# Shaping a minibinder for 6-carboxy-5,6,7,8-tetrahydropterin synthase

The starting design is a helical minibinder of 65 residues that lies mainly across the strands of its target, 6-carboxy-5,6,7,8-tetrahydropterin synthase from Liquorilactobacillus. Every structure and outcome here is computed, and none is measured.

Target sequence: MANLVFSYRIKSFFNASHAIRWDSGIGQRHSHTWEVNCEFRSQQGQTVVFKDLEDKLNNIFQKFSGSFLNQLEYFQEINPTVENVAVWLYKLVTPAVETLKVRLIRLEVAESPTRSYCISVVD

Starting design: NIESINKYRWYEYLAQKYGPEKVFESMDKEELEEVKELLERYAKYADPKEYEKKMRVLERVLRKR

This is the structural model for those sequences.
């Protein structure tokens, strides 16, 4: 018998502005709308309702939507590149879904039709 | 240019997938003006009914800013 592994995928969008910091100084402020794709695995095989996952994600994205990321405490010492935004979102989402007994195993941040940045959890 | 059309395609994708109202309401004025410019620039490639719907929503959101 094949050993089946199941996961849940939810796509959302997230809007924010940021300015990249260079050796020569702070760059121009730009607004972006990113698509965020989250993949969750149930920790003990129980069924999880998509609506519950969506509500957790929407809470996070609504809280930070429209932010100037450079002004958030997390990004005071961390450059708000797409790579670091992805890590930041991972750190926000992971504890937020803990009560649903799922683990975030992959997070993708897409900024255009052809480019995305992906974080995968390696066991 | 290729960067401009890619931005247009991205905003079209987001608006189609998530609904123009939700997407545009999340944006600041600067991004809304960029979207408006892109929609107008590439209007001839869009379905006229969908274009008019998106522009109506976008103009309404812009007025609130």
């Amino acid at each position: 018998m094949a050993n089946l592994v199941f996961s849940y995928r939810i796509k959302s969008f997230f809007n924010a502005s940021h300015a990249i910091r260079w050796d020569s100084g702070i760059g121009q402020r730009h607004s972006h709308t990113w698509e965020v794709n989250c993949e969750f695995r149930s920790q003990q095989g129980q069924t999880v309702v998509f609506k519950d996952l969506e509500d957790k994600l929407n809470n996070i994205f609504q809280k930070f939507s429209g932010s100037f990321l450079n002004q958030l405490e997390y990004f005071q010492e961390i450059n708000p590149t797409v790579e670091n935004v992805a890590v930041w979102l991972y750190k926000l989402v992971t504890p937020a879904v803990e009560t649903l007994k799922v683990r975030l195993i992959r997070l993708e941040v897409a900024e255009s039709p052809t480019r995305s940045y992906c974080i995968s959890v390696v066991d | 240019n290729i960067e401009s059309i890619n931005k247009y395609r991205w905003y079209e994708y987001l608006a189609q997938k998530y609904g123009p109202e939700k997407v545009f309401e999340s944006m600041d004025k600067e991004e809304l003006e960029e979207v408006k410019e892109l929609l107008e620039r590439y209007a001839k490639y869009a379905d006229p009914k969908e274009y008019e719907k998106k522009m109506r929503v976008l103009e309404r959101v812009l007025r609130k800013r």

The binder's first helix makes much of the contact. Its W10 hydrogen-bonds to the backbone of target T33 and rests against target E35 and the stretch from A110 to P113. Its Y18 covers target K11, S12 and F13 and hydrogen-bonds to target E35. Binder Y13 also hydrogen-bonds to that glutamate, while binder K17 forms a salt bridge with it but lies near the like charge of target K11. Binder L14 touches target T33.

On the second helix, binder K22 and V23 lean on target F13. In the following loop, binder D28 hydrogen-bonds to target S31. On the third helix, binder E31 hydrogen-bonds to target N15 and T33 and touches target S31 and H32.

All substitutions are in the binder. Each trial is built on and compared with the current lead, initially the starting design.

## Trial 1

Q: What follows from S to T at position 26 and E to K at position 31?

A: Predicted affinity rises, and this variant becomes the current lead. In the binder's loop, S26 only grazed the target, whereas T26 hydrogen-bonds to target N15 and S65 and packs against the latter. Binder K31 gives up the glutamate's bonds to target N15 and T33 for one to the backbone of target S31. Binder W10 and V23 also gain hydrogen bonds, to target E111 and N15 respectively. A better anchored loop may explain the gain, but the substitutions cannot be credited separately.

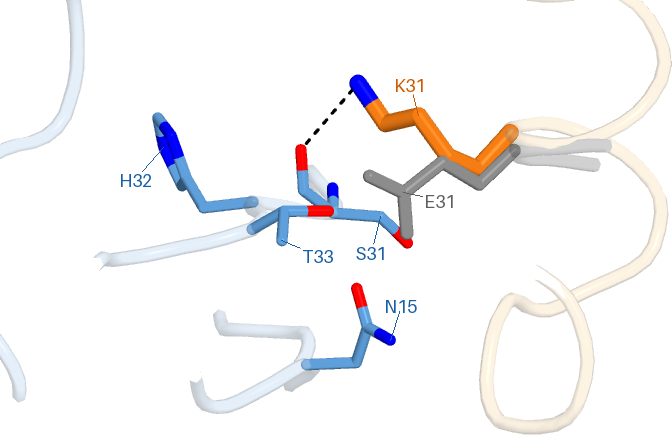
E to K at binder position 31, with the old side chain gray, the new one orange, and target N15, S31, H32 and T33 blue. Dashes in these pictures mark polar contacts in a single prediction; the text follows the consensus of the predictions, so the two can differ.

## Trial 2

Q: How does the design fare with Y to D at position 11 and Y to W at position 18?

A: It is predicted to bind far worse, and no reliable pose emerges. Binder Y11 only brushed target T33, but Y18 spanned target K11 to F13 and bonded to target E35. Tryptophan is bulkier and lacks the hydroxyl, so it may fit poorly there, though the new aspartate could also be responsible.

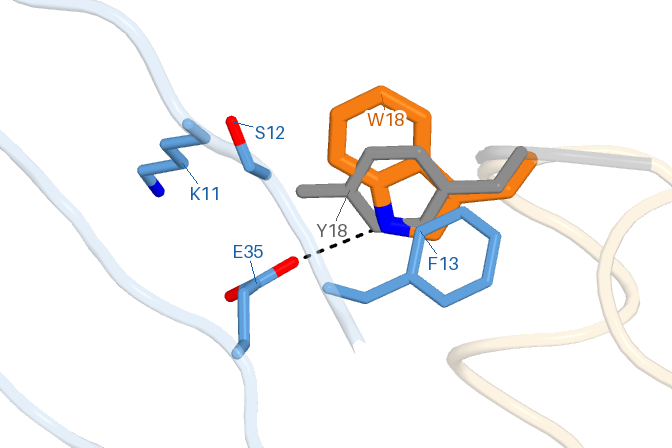
Y to W at binder position 18, beside target K11, S12, F13 and E35.

## Trial 3

Q: What is the effect of N to E at position 6, R to F at position 9 and V to T at position 35?

A: The variant underperforms in silico by a wide margin. Binder E6 skims target P113, as the asparagine did, and also R115. Binder F9 loses the arginine's faint touch on target P113, and binder position 35 has no stable contact either way. Further off, hydrogen bonds vanish from binder W10 to target E111, V23 to target N15 and T26 to target S65. The small local changes do not explain these losses.

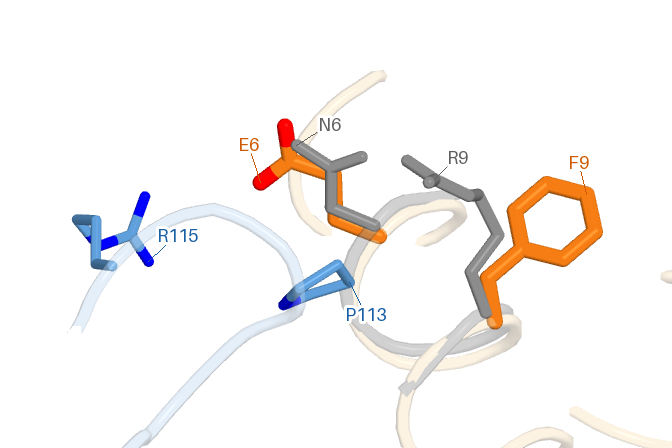
N to E at binder position 6 and R to F at position 9, near target P113 and R115.

## Trial 4

Q: What happens with N to D at position 6, Y to E at position 18 and K to R at position 22?

A: Predicted affinity falls sharply, and the binder's placement becomes uncertain. Binder N6 had only a light touch on target P113, and K22 lay against target F13. Position 18 is a plausible cause, since glutamate removes a broad ring and would put negative charge near target E35.

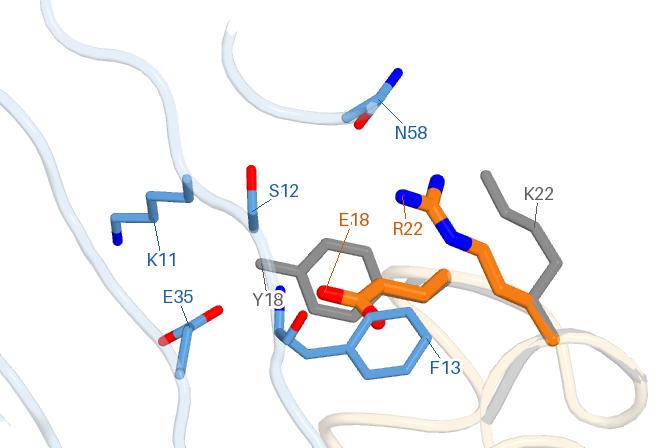
Y to E at binder position 18 and K to R at position 22, laid onto the earlier pose with target K11, S12, F13, E35 and N58.

## Trial 5

Q: Where do K to L at position 17 and V to I at position 23 leave the design?

A: It is about level by the score, so the current lead stays. Binder L17 loses the salt bridge to target E35 but also sheds the like-charge pairing with target K11, and these may offset each other. Binder I23 keeps valine's packing on target F13 and its backbone bond to target N15. New contacts from binder N6 to target P113 and binder Y13 to target K11 bring no net gain.

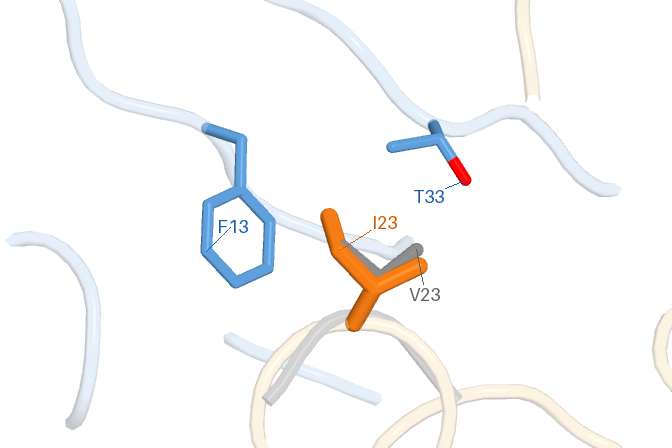
V to I at binder position 23, with target F13 and T33.

## Trial 6

Q: What comes of Y to K at position 13 and K to P at position 22?

A: The variant is far inferior by the score and has no dependable pose. The substitutions remove binder Y13, which bonded to target E35, and K22, which rested on target F13. Proline lacks a backbone NH and may disturb the second helix, while the new lysine could be repelled by target K11.

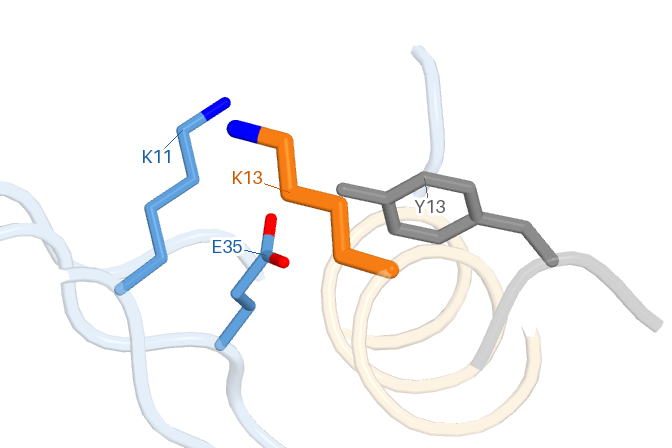
Y to K at binder position 13, laid onto the earlier pose with target K11 and E35.

## Trial 7

Q: How do L to N at position 14, Y to I at position 18 and V to Y at position 23 affect the design?

A: It is predicted to bind much worse, with no trustworthy placement. All the replaced residues packed against the target's strands. Asparagine puts a polar group where leucine met target T33, isoleucine cannot reproduce tyrosine's bond to target E35, and tyrosine may be too large for valine's place on target F13. Any of these could contribute.

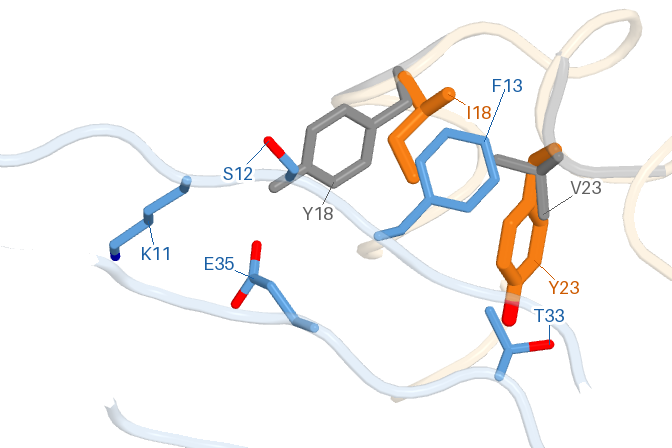
Y to I at binder position 18 and V to Y at position 23, laid onto the earlier pose with target K11, S12, F13, T33 and E35.

## Trial 8

Q: What results from L to M at position 14 and K to R at position 22?

A: The variant outperforms the current lead in silico and replaces it. Binder L14 packed only on target T33, while the longer, flexible M14 also reaches target F13 and E35. Binder R22 lies on target F13 as lysine did, and binder N6 settles against target P113. Methionine's wider coverage is a reasonable explanation, though arginine may share the credit.

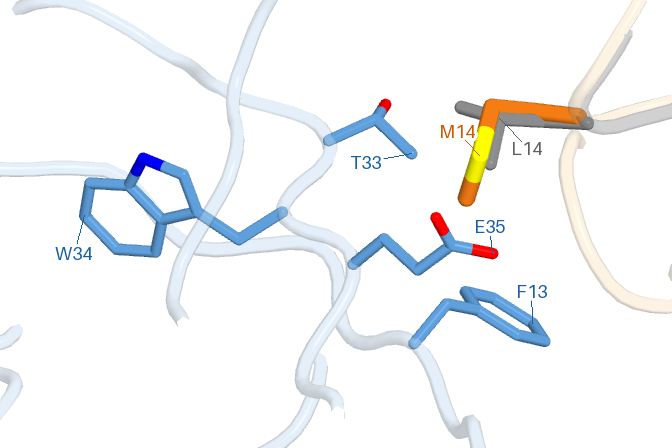
L to M at binder position 14, among target F13, T33, W34 and E35.

## Trial 9

Q: What is the outcome of Y to R at position 11, Y to W at position 18 and R to K at position 22?

A: Predicted affinity drops steeply, and no convincing pose is found. Lysine at binder position 22 already sat on target F13 in earlier leads, so suspicion falls on the other substitutions. As in trial 2, binder Y11 and Y18 go together, so the loss of the light touch on target T33 cannot be separated from that of the bond to target E35.

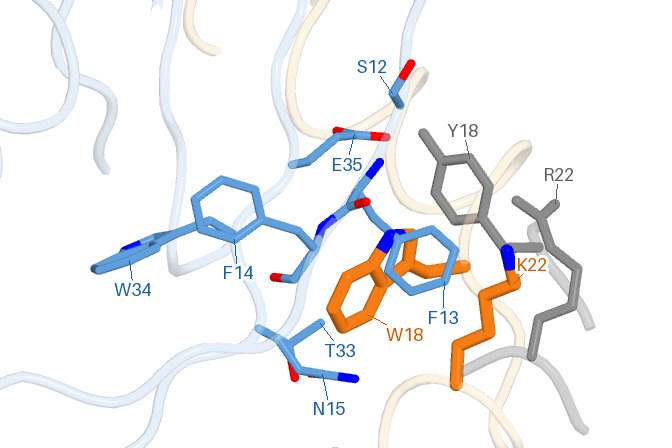
Y to W at binder position 18 and R to K at position 22, laid onto the earlier pose with target S12 to N15 and T33 to E35.

## Trial 10

Q: How does the binder respond to K to N at position 17 and K to R at position 31?

A: It is predicted to bind worse. In the current lead, binder K17 only skirts target K11 and E35, and the shorter N17 makes no lasting contact. Binder R31 repeats lysine's packing and hydrogen bond at target S31. The contacts say little about the decline.

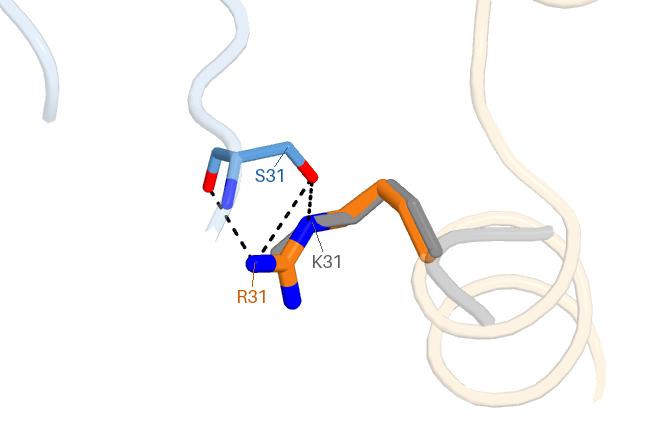
K to R at binder position 31, next to target S31.

## Trial 11

Q: What do N to D at position 6 and Y to D at position 11 do?

A: The design underperforms heavily in silico and cannot be placed reliably. Binder N6 rested on target P113, and Y11 grazed target T33. Aspartate is costly to bury and a poor helix former, so it might weaken the first helix or its fit. Since binder Y18 is intact here, the aspartates in trials 2 and 4 may have mattered too.

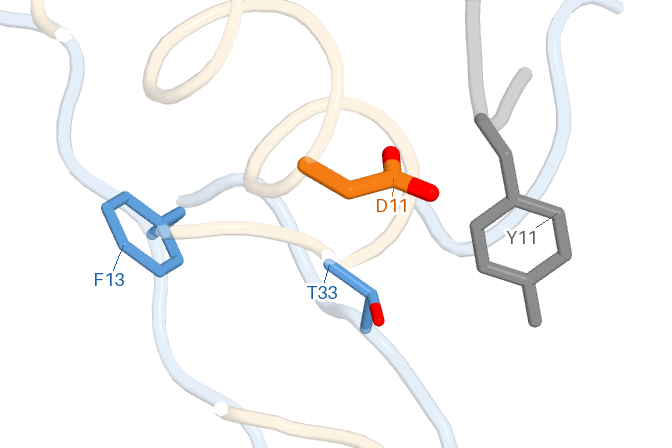
Y to D at binder position 11, laid onto the earlier pose with target F13 and T33.

## Trial 12

Q: What follows from R to E at position 9 and R to Y at position 22?

A: The variant is predicted to bind far worse, and its pose is unresolved. Binder R9 lay against target P113, and R22 against target F13. Glutamate reverses a charge near the loop carrying target E111, and a rigid ring may not lie along target F13 as a flexible chain does. Either could be the cause.

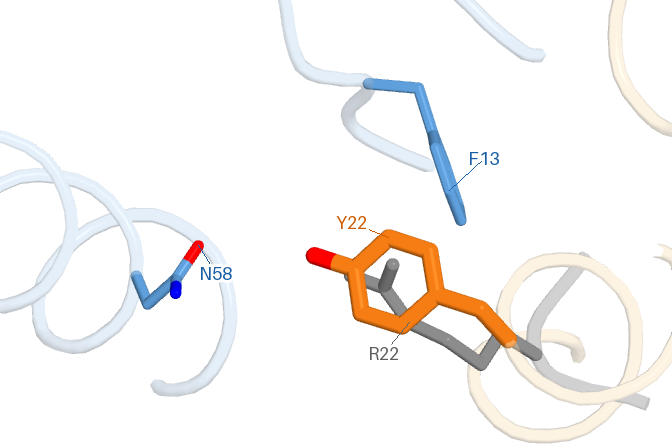
R to Y at binder position 22, with target F13 and N58.

## Trial 13

Q: How do R to Y at position 9 and K to E at position 17 compare with the current lead?

A: The pair is inferior by the score. Binder Y9 loses arginine's packing on target P113. Binder E17 forms no stable contact, not even with the oppositely charged target K11, and may be repelled by target E35. A new hydrogen bond from binder Y13 to target K11 does not make up the difference.

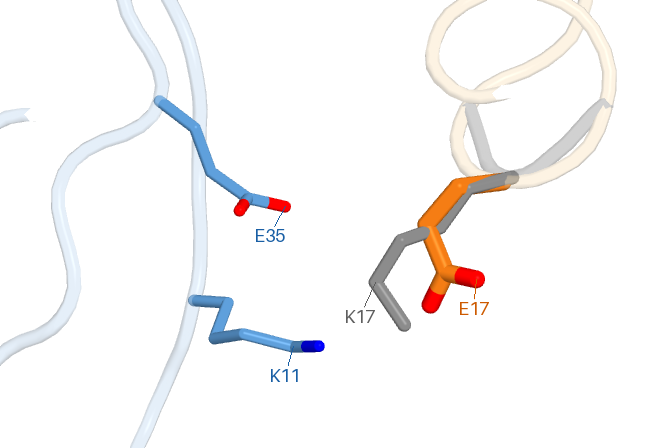
K to E at binder position 17, near target K11 and E35.

## Trial 14

Q: What happens with Y to L at position 13, K to Q at position 17 and K to F at position 31?

A: The design is predicted to bind better, and all three substitutions pass into the current lead. Binder F31 trades lysine's hydrogen bond for packing across target N15, S31 and H32. Binder Y11 now packs on target T33, and binder M27 on target N15.

Binder L13 gives up the bond to target E35 and just brushes target P113, while Q17 hardly reaches target E35. Binder M14 leaves target F13, and D28 loses its bond to target S31. The ring's broader packing may outweigh these losses, although this trial does not isolate it.

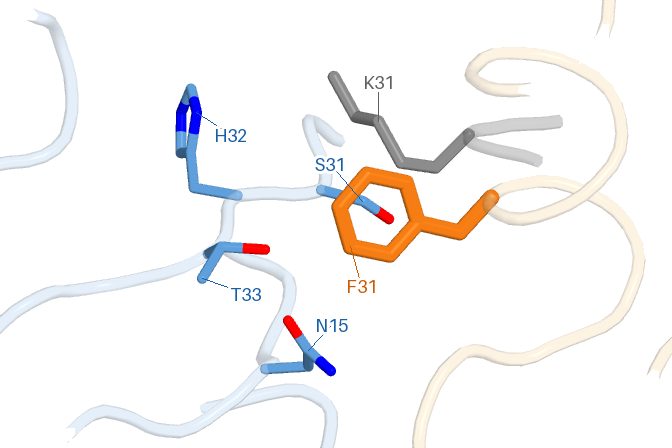
K to F at binder position 31, with target N15, S31, H32 and T33.

## Trial 15

Q: What is the effect of W to F at position 10 and T to S at position 26?

A: Predicted affinity falls a long way. Binder F10 still touches target T33 and E111 to P113, but it loses target E35 and A110 and has no indole NH to bond to the target T33 backbone. Binder S26 keeps threonine's hydrogen bonds but not its packing on target S65. Binder M14 regains target F13. The smaller ring is the likelier cause, though the missing methyl group may contribute.

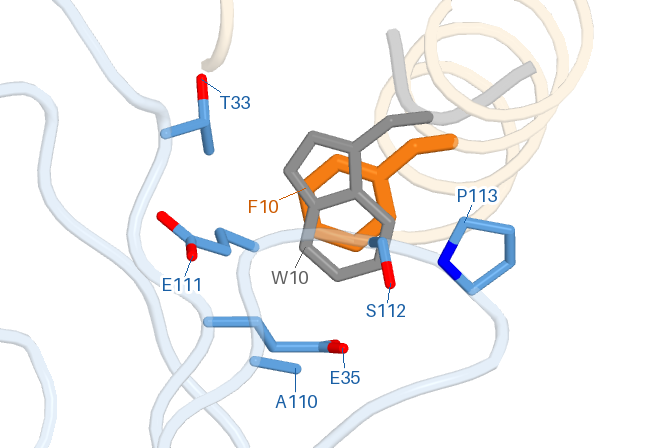
W to F at binder position 10, with target T33, E35 and A110 to P113.

## Trial 16

Q: What comes of R to K at position 9 and F to K at position 31?

A: The variant underperforms in silico. Binder position 9 only skims target P113 with either residue. Binder K31 recovers its bond to target S31 but leaves target N15 and H32. The surrounding shifts of trial 14 also reverse: binder M14 and D28 regain their contacts, while Y11 and M27 lose their packing. This strengthens the inference that phenylalanine suits position 31.

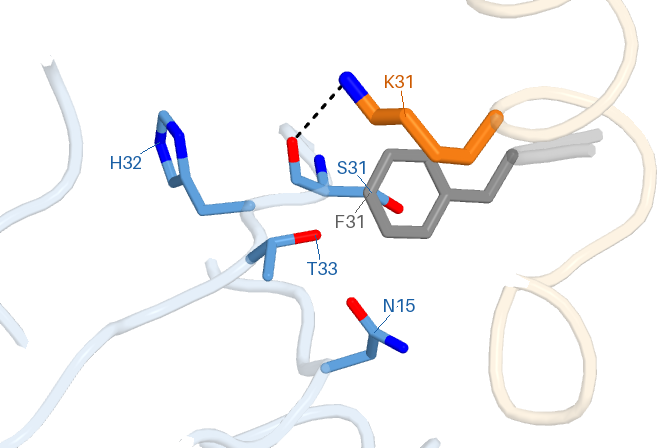
F to K at binder position 31, beside target N15, S31, H32 and T33.

## Trial 17

Q: Where do N to T at position 6, W to F at position 10 and R to N at position 22 take the design?

A: It is markedly inferior by the score. Binder T6 preserves the contact with target P113, but the short N22 scarcely reaches target F13. Binder F10 again loses the bond to target T33 and the packing on target E35 and A110, and M14's return to target F13 does not compensate. The repeated result points to tryptophan's importance, without testing it alone.

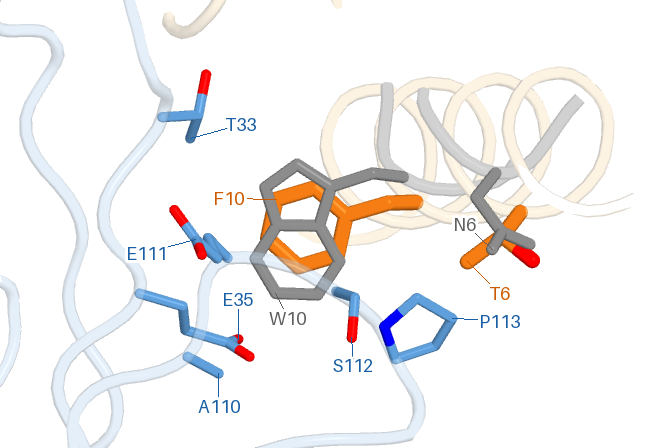
W to F at binder position 10 and N to T at position 6, with target T33, E35 and A110 to P113.

## Trial 18

Q: How does the design fare with Y to N at position 11, R to L at position 22 and F to A at position 31?

A: It is predicted to bind much worse. Binder L22 still packs on target F13, but N11 drops away from target T33, and A31 retains only a faint touch on target S31. Binder N6, Y18 and T26 each lose a contact as well. Gains by binder K7, L13 and M14, at target S31, P113 and F13 respectively, fall short. Removing the aromatic rings probably leaves too little surface in contact.

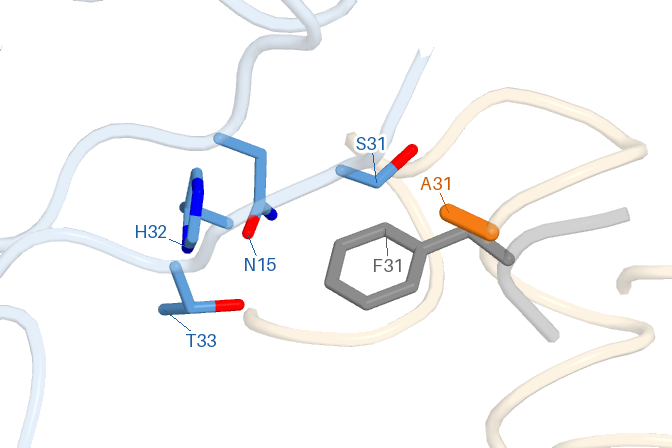
F to A at binder position 31, with target N15, S31, H32 and T33.

## What this target wants from a binder

The best design comes from trial 14. It is predicted to bind far better than the start, and its modelled interface is confident. It differs from the start by L13, M14, Q17, R22, T26 and F31.

Final design: NIESINKYRWYELMAQQYGPERVFETMDKEFLEEVKELLERYAKYADPKEYEKKMRVLERVLRKR

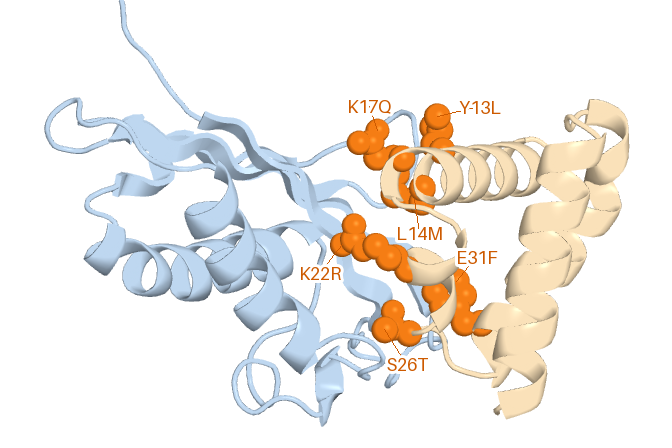
The whole final complex, with the target pale blue, the binder pale orange, and side chains that differ from the start as orange spheres.

Substitutions always came in groups, so each preference is an inference. The predictions favor aromatic side chains along the target's strands. Binder W10 bonds to the target T33 backbone while reaching target E35 and A110 to P113. Binder Y18 covers target K11 to F13 and bonds to target E35. Binder F31 spreads over target N15, S31 and H32, and binder Y11 rests on target T33.

Around these, they favor flexible M14 against target T33 and E35, long R22 and aliphatic V23 against target F13, and T26 for its bonds to target N15 and S65. Binder M27 and N6 add packing on target N15 and P113 respectively. Isoleucine appears tolerated at position 23, and neither the tyrosine at 13 nor the salt bridge from 17 seems essential.

The predictions argue against shrinking binder W10 or F31, replacing Y11 or Y18, or putting proline in the second helix. They also disfavor replacing binder R9, though its contacts do not show why, and every variant that adds an acidic side chain to the first helix scores worse.